# Side-chain swaps in a nanobody modelled against archaeal Gar1

The nanobody covered a surface of β-strands and adjoining loops on the H/ACA RNA-protein complex protein Gar1 from an unclassified Candidatus Hadarchaeia archaeon. All structures and effects on binding were estimates from structure prediction, plausible but never measured.

Target sequence: MRSLGKVMHVTKRGLVLRVERPMKPGNSVYDGERKRVGSILDAFGPVNSPYLAIRPAQTMTHEKLAALVGKELYIMGERYGRKAGKAAHMSGMRKRKARARL

Starting nanobody: QVQLQESGGGLVQAGGSLRLSCAVSGSTLSKLLMDWYRQAPGKQRELVASLNPKGVTIYADSVKGRFTITRDNAKNTVYLQMNSLKPEDTAVYYCHALIFDDSSIFDFSEYWGQGTQVTVSS

Predicted structure:
Amino acid sequence: MRSLGKVMHVTKRGLVLRVERPMKPGNSVYDGERKRVGSILDAFGPVNSPYLAIRPAQTMTHEKLAALVGKELYIMGERYGRKAGKAAHMSGMRKRKARARL
Amino acid sequence: QVQLQESGGGLVQAGGSLRLSCAVSGSTLSKLLMDWYRQAPGKQRELVASLNPKGVTIYADSVKGRFTITRDNAKNTVYLQMNSLKPEDTAVYYCHALIFDDSSIFDFSEYWGQGTQVTVSS
């Protein structure tokens, strides 16, 4: 597993990570015990120091999400690309960005 | 509406220290993700440090062990303590804040301060 970034915020609908660079939407994200936490939805904020929005897996309870604040999350490998795809579904940010991918 | 005001910048010799302040109005720190960014002439803006309401911090590798982000909730102020300053730390330093809607990860507000100049002489 490769380190992705640290959980900085939790909402009812997902997680916010601080990461060093934009990541391809759709990749699964894991905790330190290789349990799936969810998938990458999109990135926002400054391009070279973005936050990532994570859609939680259905197995993640609100209690489990809150317990992740401050913890590192991981990906199984690098998925960098400019491929168009489902991750372009960021509402306001997608309109503003009008680009292939971060 | 949220406003951010940086202060504490200036000229300092290499190896010296400075403390930057970011006074926040229009919201409490308990609701904000707070960041410090910096931008040197001709370079892109880069993250220096982040701090969330629960005290979780992140530092850029270039400043780890030298810089510390803290907050004072009573003064509604975030600080960046900068020690062992190097000429390459010379930049305009910006305070940055995010607020998320409780029910939506995609609904957020973003605020920037005006910046404060830090110059480190050799």

Residues were numbered sequentially along each chain, without an antibody numbering scheme. The covered surface included hydrophobic target residues (M8, V16, L41, F44, Y51, A53) and basic ones (K6, K12, R13, R18). Every swap was made in the binder, and each trial was compared with the parent, the best design up to that point.

Trial 1. L33I/T57A/I99R altered L33, which lay against target M8 and Y51, T57, whose backbone hydrogen-bonded to target K6, and I99, which had no lasting contact. The predicted outcome was no real change in binding, and the parent was kept. I33 retained both partners and R99 found none. The K6 bond disappeared, as did binder S50's bond to target R18 and binder S103's to target R13, suggesting that these were dispensable here.

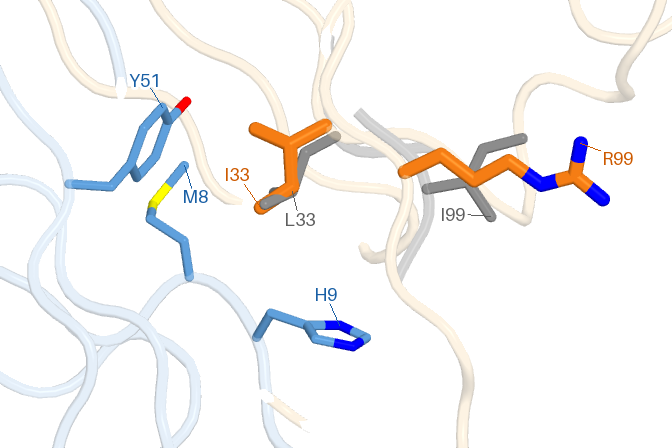
L33I and I99R with target M8, H9 and Y51; close-ups show old side chains in gray, new ones in orange and target residues in blue. The close-ups each come from a single predicted structure, whose polar contacts are dashed; the discussion ignores those that don't recur across predictions.

Trial 2. S103R replaced a CDR3 serine whose backbone bonded to target R13. The variant behaved in the model as a binder equivalent to the parent and was set aside. R103 only grazed target K12 and R13, as might be expected of a cation beside a basic loop.

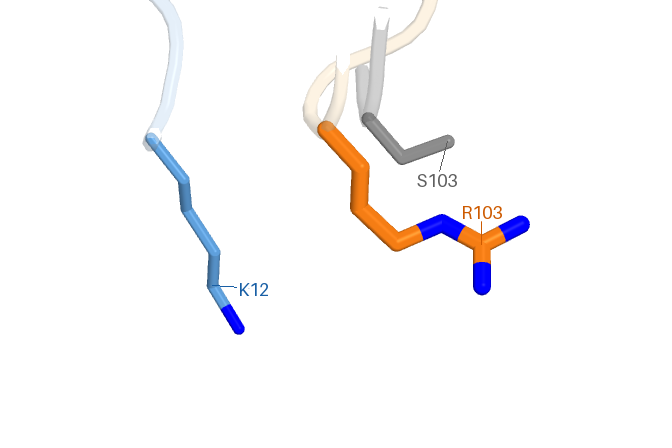
S103R with target K12.

Trial 3. I105V shortened a side chain resting on target G14 and A53. The resulting binder was predicted to be about as tight as the parent, which stayed. Valine kept those contacts and added target T11 and V16, so a smaller hydrophobic residue apparently sufficed.

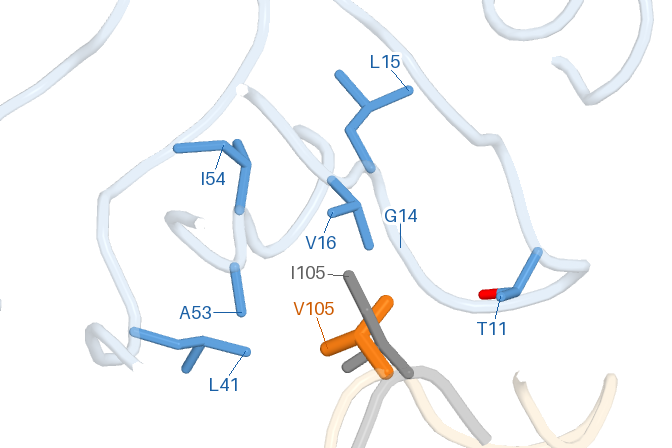
I105V with target T11, G14, V16 and A53.

Trial 4. S103D/I105P/F108Y changed the serine bonded to target R13, the isoleucine on target G14 and A53, and a phenylalanine against target F44 and M93. The computed outcome was a gain in binding, and this variant became the parent. D103 formed a salt bridge with target K12 and backbone hydrogen bonds with T11 and R13. P105 sat on target T11, G14 and A53, while Y108 kept F44. The acid plausibly complemented the basic loop and proline may have stiffened CDR3, but no swap was tested alone.

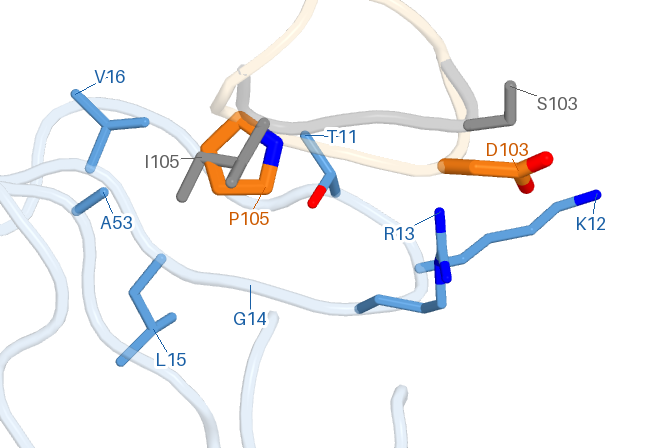
S103D and I105P with target T11, K12, R13, G14 and A53.

Trial 5. V56F enlarged a CDR2 residue nestled against target K6, M8 and G70. The variant was modelled as a compromised binder and was dropped. F56 reached target V69 but left K6, the pose shifted, and binder T57 and I58 also lost K6. The ring was probably too bulky for this edge of the site.

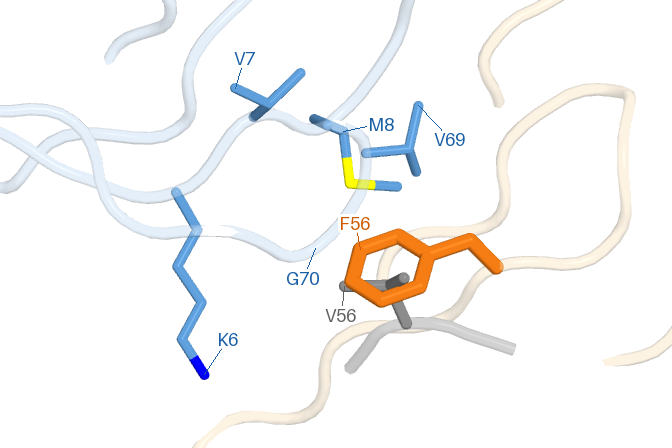
V56F with target K6, M8, V69 and G70.

Trial 6. F100S/D102E/S104T altered F100, which lay across target H9, V16 and F44, D102, paired backbone to backbone with target K12, and S104, which grazed target T11. The resulting binder was predicted to be far looser than the parent and was discarded. S100 only hydrogen-bonded to H9, E102 lost the backbone pairing, and binder D103 lost its backbone bonds as the pose moved. Removing the ring may have unseated CDR3, though the other swaps could have contributed.

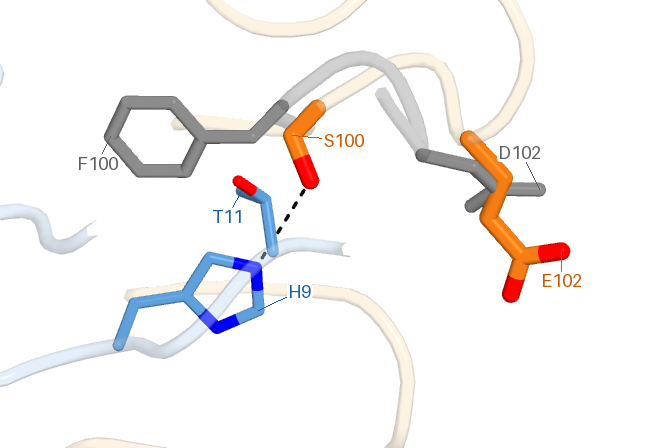
F100S and D102E with target H9 and T11.

Trial 7. F100A/F106D/Y108L replaced three aromatics: F100 on target H9, V16 and F44, F106 on target L41, D42 and A53, and Y108 on target F44. The predicted outcome was a loss of binding, so the parent stood. A100 retained only H9, L108 still met F44, and D106 had no stable partner. The pose shifted, and binder D102 and D103 lost their backbone bonds. An acid was probably ill suited to a hydrophobic patch bordered by target D42.

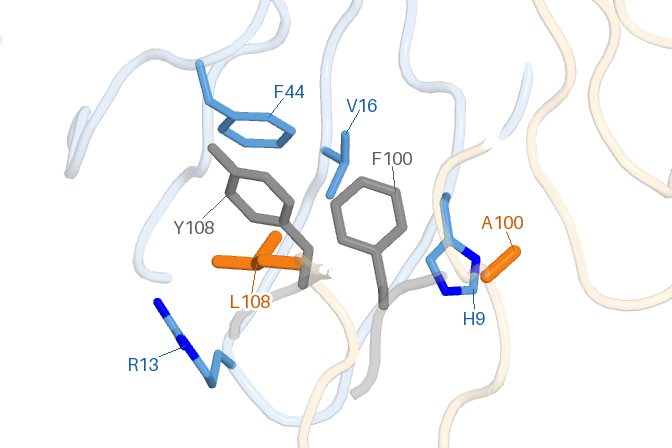
F100A and Y108L with target H9, R13, V16 and F44.

Trial 8. S50D/L98F/S104R changed S50, hydrogen-bonded to target R18, L98, against target Y51, and S104, at the fringe of target T11. The variant behaved as a weaker binder in the prediction and was not kept. D50 gained a salt bridge with R18 and F98 added target F44, but R104 found no partner and binder D103 lost its backbone bonds. Disturbance of the CDR3 tip may have outweighed the new contacts.

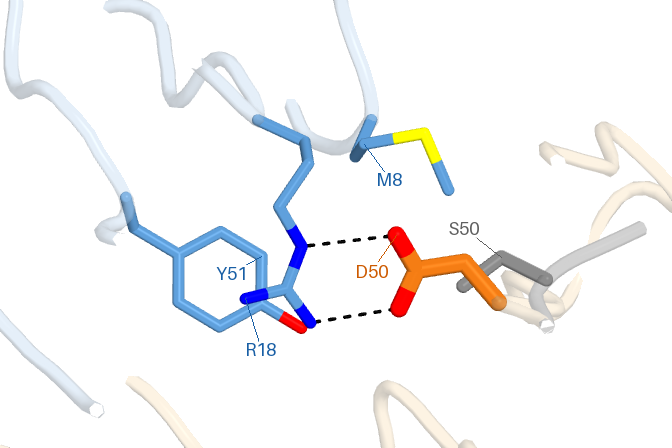
S50D with target M8, R18 and Y51.

Trial 9. S50Q/T57Y/L98K altered the residues that met target R18, K6 and Y51, respectively. The resulting binder was expected to be much looser than the parent and was abandoned. No reliable pose emerged, so contacts could not explain the result. Crowding near R18 or burial of a lysine against Y51 were possible causes.

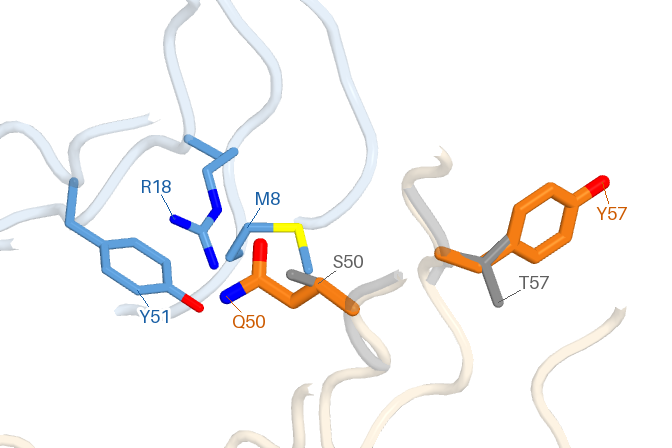
S50Q and T57Y, overlaid on the parent's pose, with target M8, R18 and Y51.

Trial 10. I58M/F100S/S104D changed I58, which touched target K6, M8 and R18, F100, on target H9, V16 and F44, and S104, near target T11. The computed outcome was a large loss of binding, and the parent remained. M58 kept only R18, S100 only H9, and D104 had no partner. Binder D103 again lost its backbone bonds. Reduced hydrophobic contact in both CDR2 and CDR3 was a likely cause.

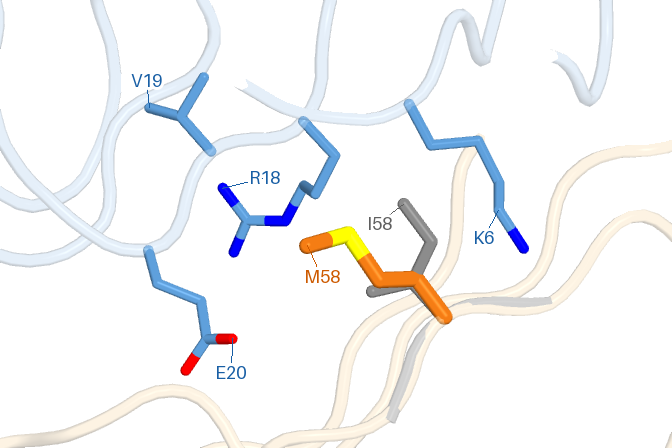
I58M with target K6, R18, V19 and E20.

Trial 11. F100I/D102Y/D103E replaced the ring on target H9, V16 and F44 and both aspartates bonded to the target's T11–R13 segment. The variant was modelled as a poorer binder and was set aside. In a shifted pose, I100 touched only H9, while Y102 and E103 merely brushed the segment. E103 preserved the charge but not the bonds, suggesting that loop geometry also mattered.

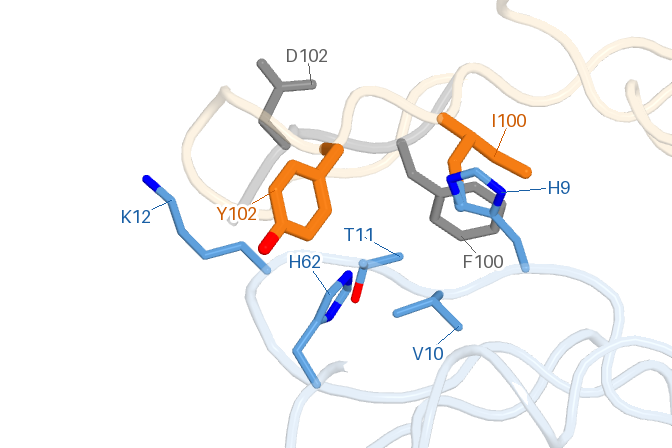
F100I and D102Y with target H9, V10, T11, K12 and H62.

Trial 12. L33R/D102N/F106Y altered L33 on target Y51, D102 on the target K12 backbone, and F106 on target L41, D42 and A53. The resulting binder was predicted to be far looser, leaving the parent in place. The model gave no trustworthy pose from which to read a cause. Arginine at a hydrophobic position, facing a basic target, was one suspect.

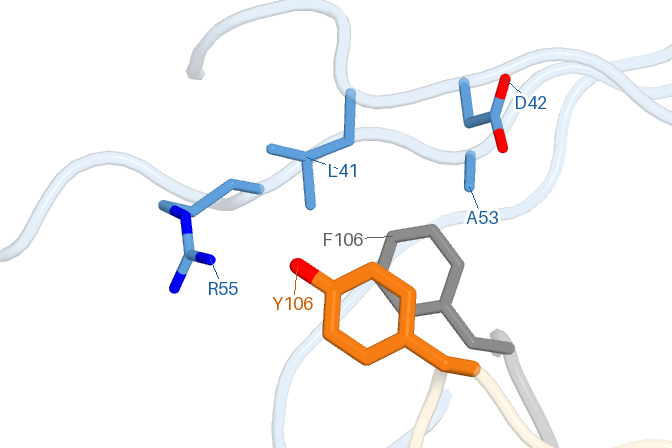
F106Y, overlaid on the parent's pose, with target L41, D42, A53 and R55.

Trial 13. S109R replaced a serine with no persistent target contact. The predicted outcome was essentially unchanged binding, and the swap was not retained. R109 only skimmed target R96, consistent with a position outside the core interface.

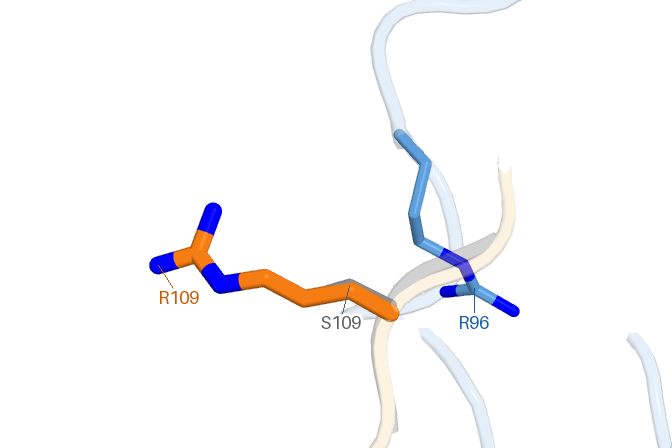
S109R with target R96.

Trial 14. Y108S removed the ring that lay against target F44. The variant behaved in the model as a compromised binder and was dropped. S108 hardly reached F44, and binder D103 lost its bond to target T11 and changed how it bonded to R13. The ring therefore appeared both to cover F44 and to steady CDR3.

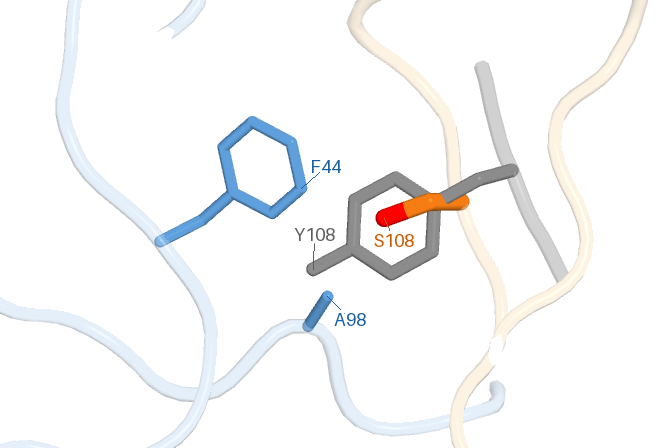
Y108S with target F44 and A98.

Trial 15. F106L replaced the ring on target L41, D42 and A53. The resulting binder was predicted to be tighter and became the parent. L106 kept L41 and A53 and no longer touched D42, while binder P105 lost target T11. These contacts did not clearly explain the gain, although leucine may have fitted the small patch without crowding the acid.

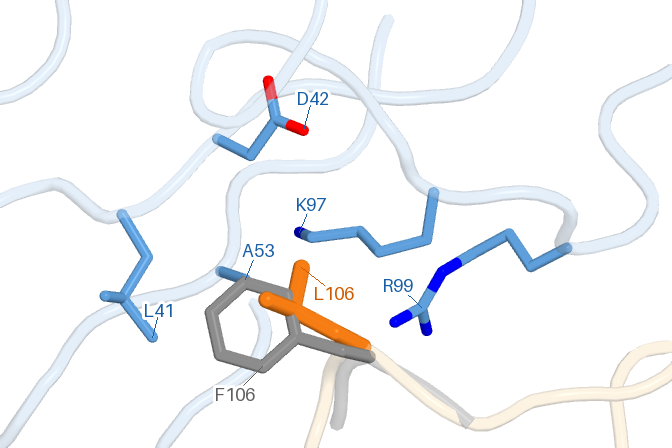
F106L with target L41, D42 and A53.

Trial 16. F100I/D102S/E110M changed F100 on target H9, V16 and F44, D102 on the target K12 backbone, and E110, which had no stable contact. The computed outcome was a large loss of binding, and the parent was kept. I100 held only H9, S102 had no partner, and binder L106 left target A53. M110's new contact with target G45 evidently did not compensate. Removing two acids may also have reduced attraction to the basic target.

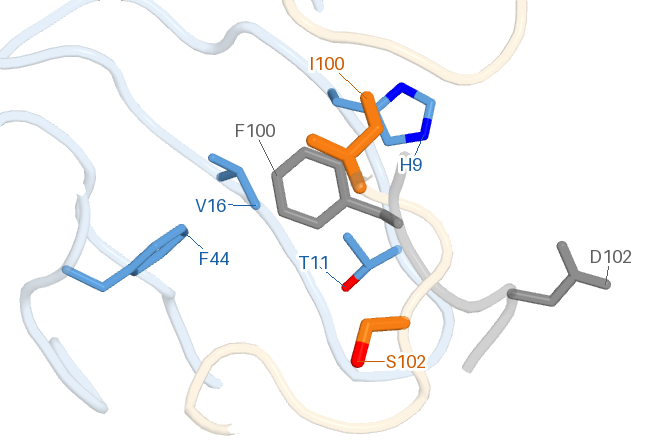
F100I and D102S with target H9, T11, V16 and F44.

Trial 17. K54N/F100I/S109R altered K54, which grazed target V69, F100, on target H9, V16 and F44, and S109, which had no steady partner. The variant was modelled as a weaker binder and was not adopted. N54 remained marginal and R109 met target A100, while I100 kept H9 and V16 but missed F44. Because S109R had been neutral in an earlier parent, F100I was the likeliest cause, although it was never tested alone.

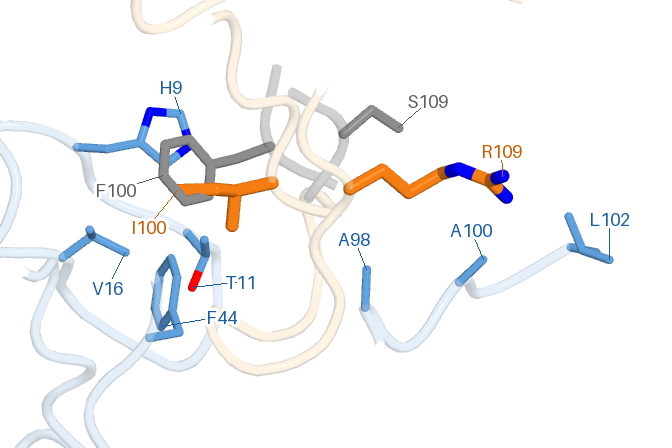
F100I and S109R with target H9, V16, F44 and A100.

The best design came from trial 15 and carried S103D/I105P/F106L/F108Y. It was predicted to bind far better than the start, with moderate confidence in its interface.

Final nanobody: QVQLQESGGGLVQAGGSLRLSCAVSGSTLSKLLMDWYRQAPGKQRELVASLNPKGVTIYADSVKGRFTITRDNAKNTVYLQMNSLKPEDTAVYYCHALIFDDDSPLDYSEYWGQGTQVTVSS

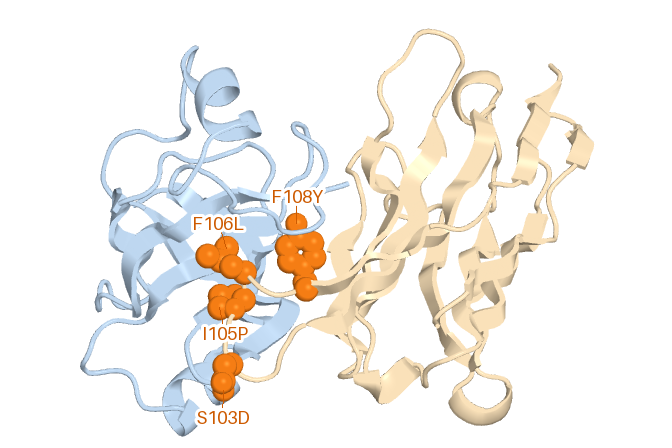
The final complex, with the target in pale blue, the binder in pale orange and the side chains that differ from the start as orange spheres.

Overall, the predictions favored a hydrophobic CDR3 with an acidic tip. Binder F100 covered target H9, V16 and F44, and every variant lacking it fared worse, though always with other swaps present. The model also preferred an aromatic at binder position 108 against target F44, leucine at 106 on target L41 and A53, and a compact residue such as proline at 105 over target G14. Binder D102 and D103 held the target's T11–R13 segment through backbone bonds, although D103's salt bridge was not evident in the final model.

Elsewhere, binder D35, Y37 and S50 supplied polar partners for target R18, binder L33 and L98 covered target Y51, and binder V56 and I58 lay on target K6 and M8. The predictions argued against a bulky ring at binder position 56 or a small polar residue at 108. Less directly, they disfavored charges at hydrophobic binder positions 33, 98 and 106, and swaps that loosened the backbone bonds of the CDR3 tip.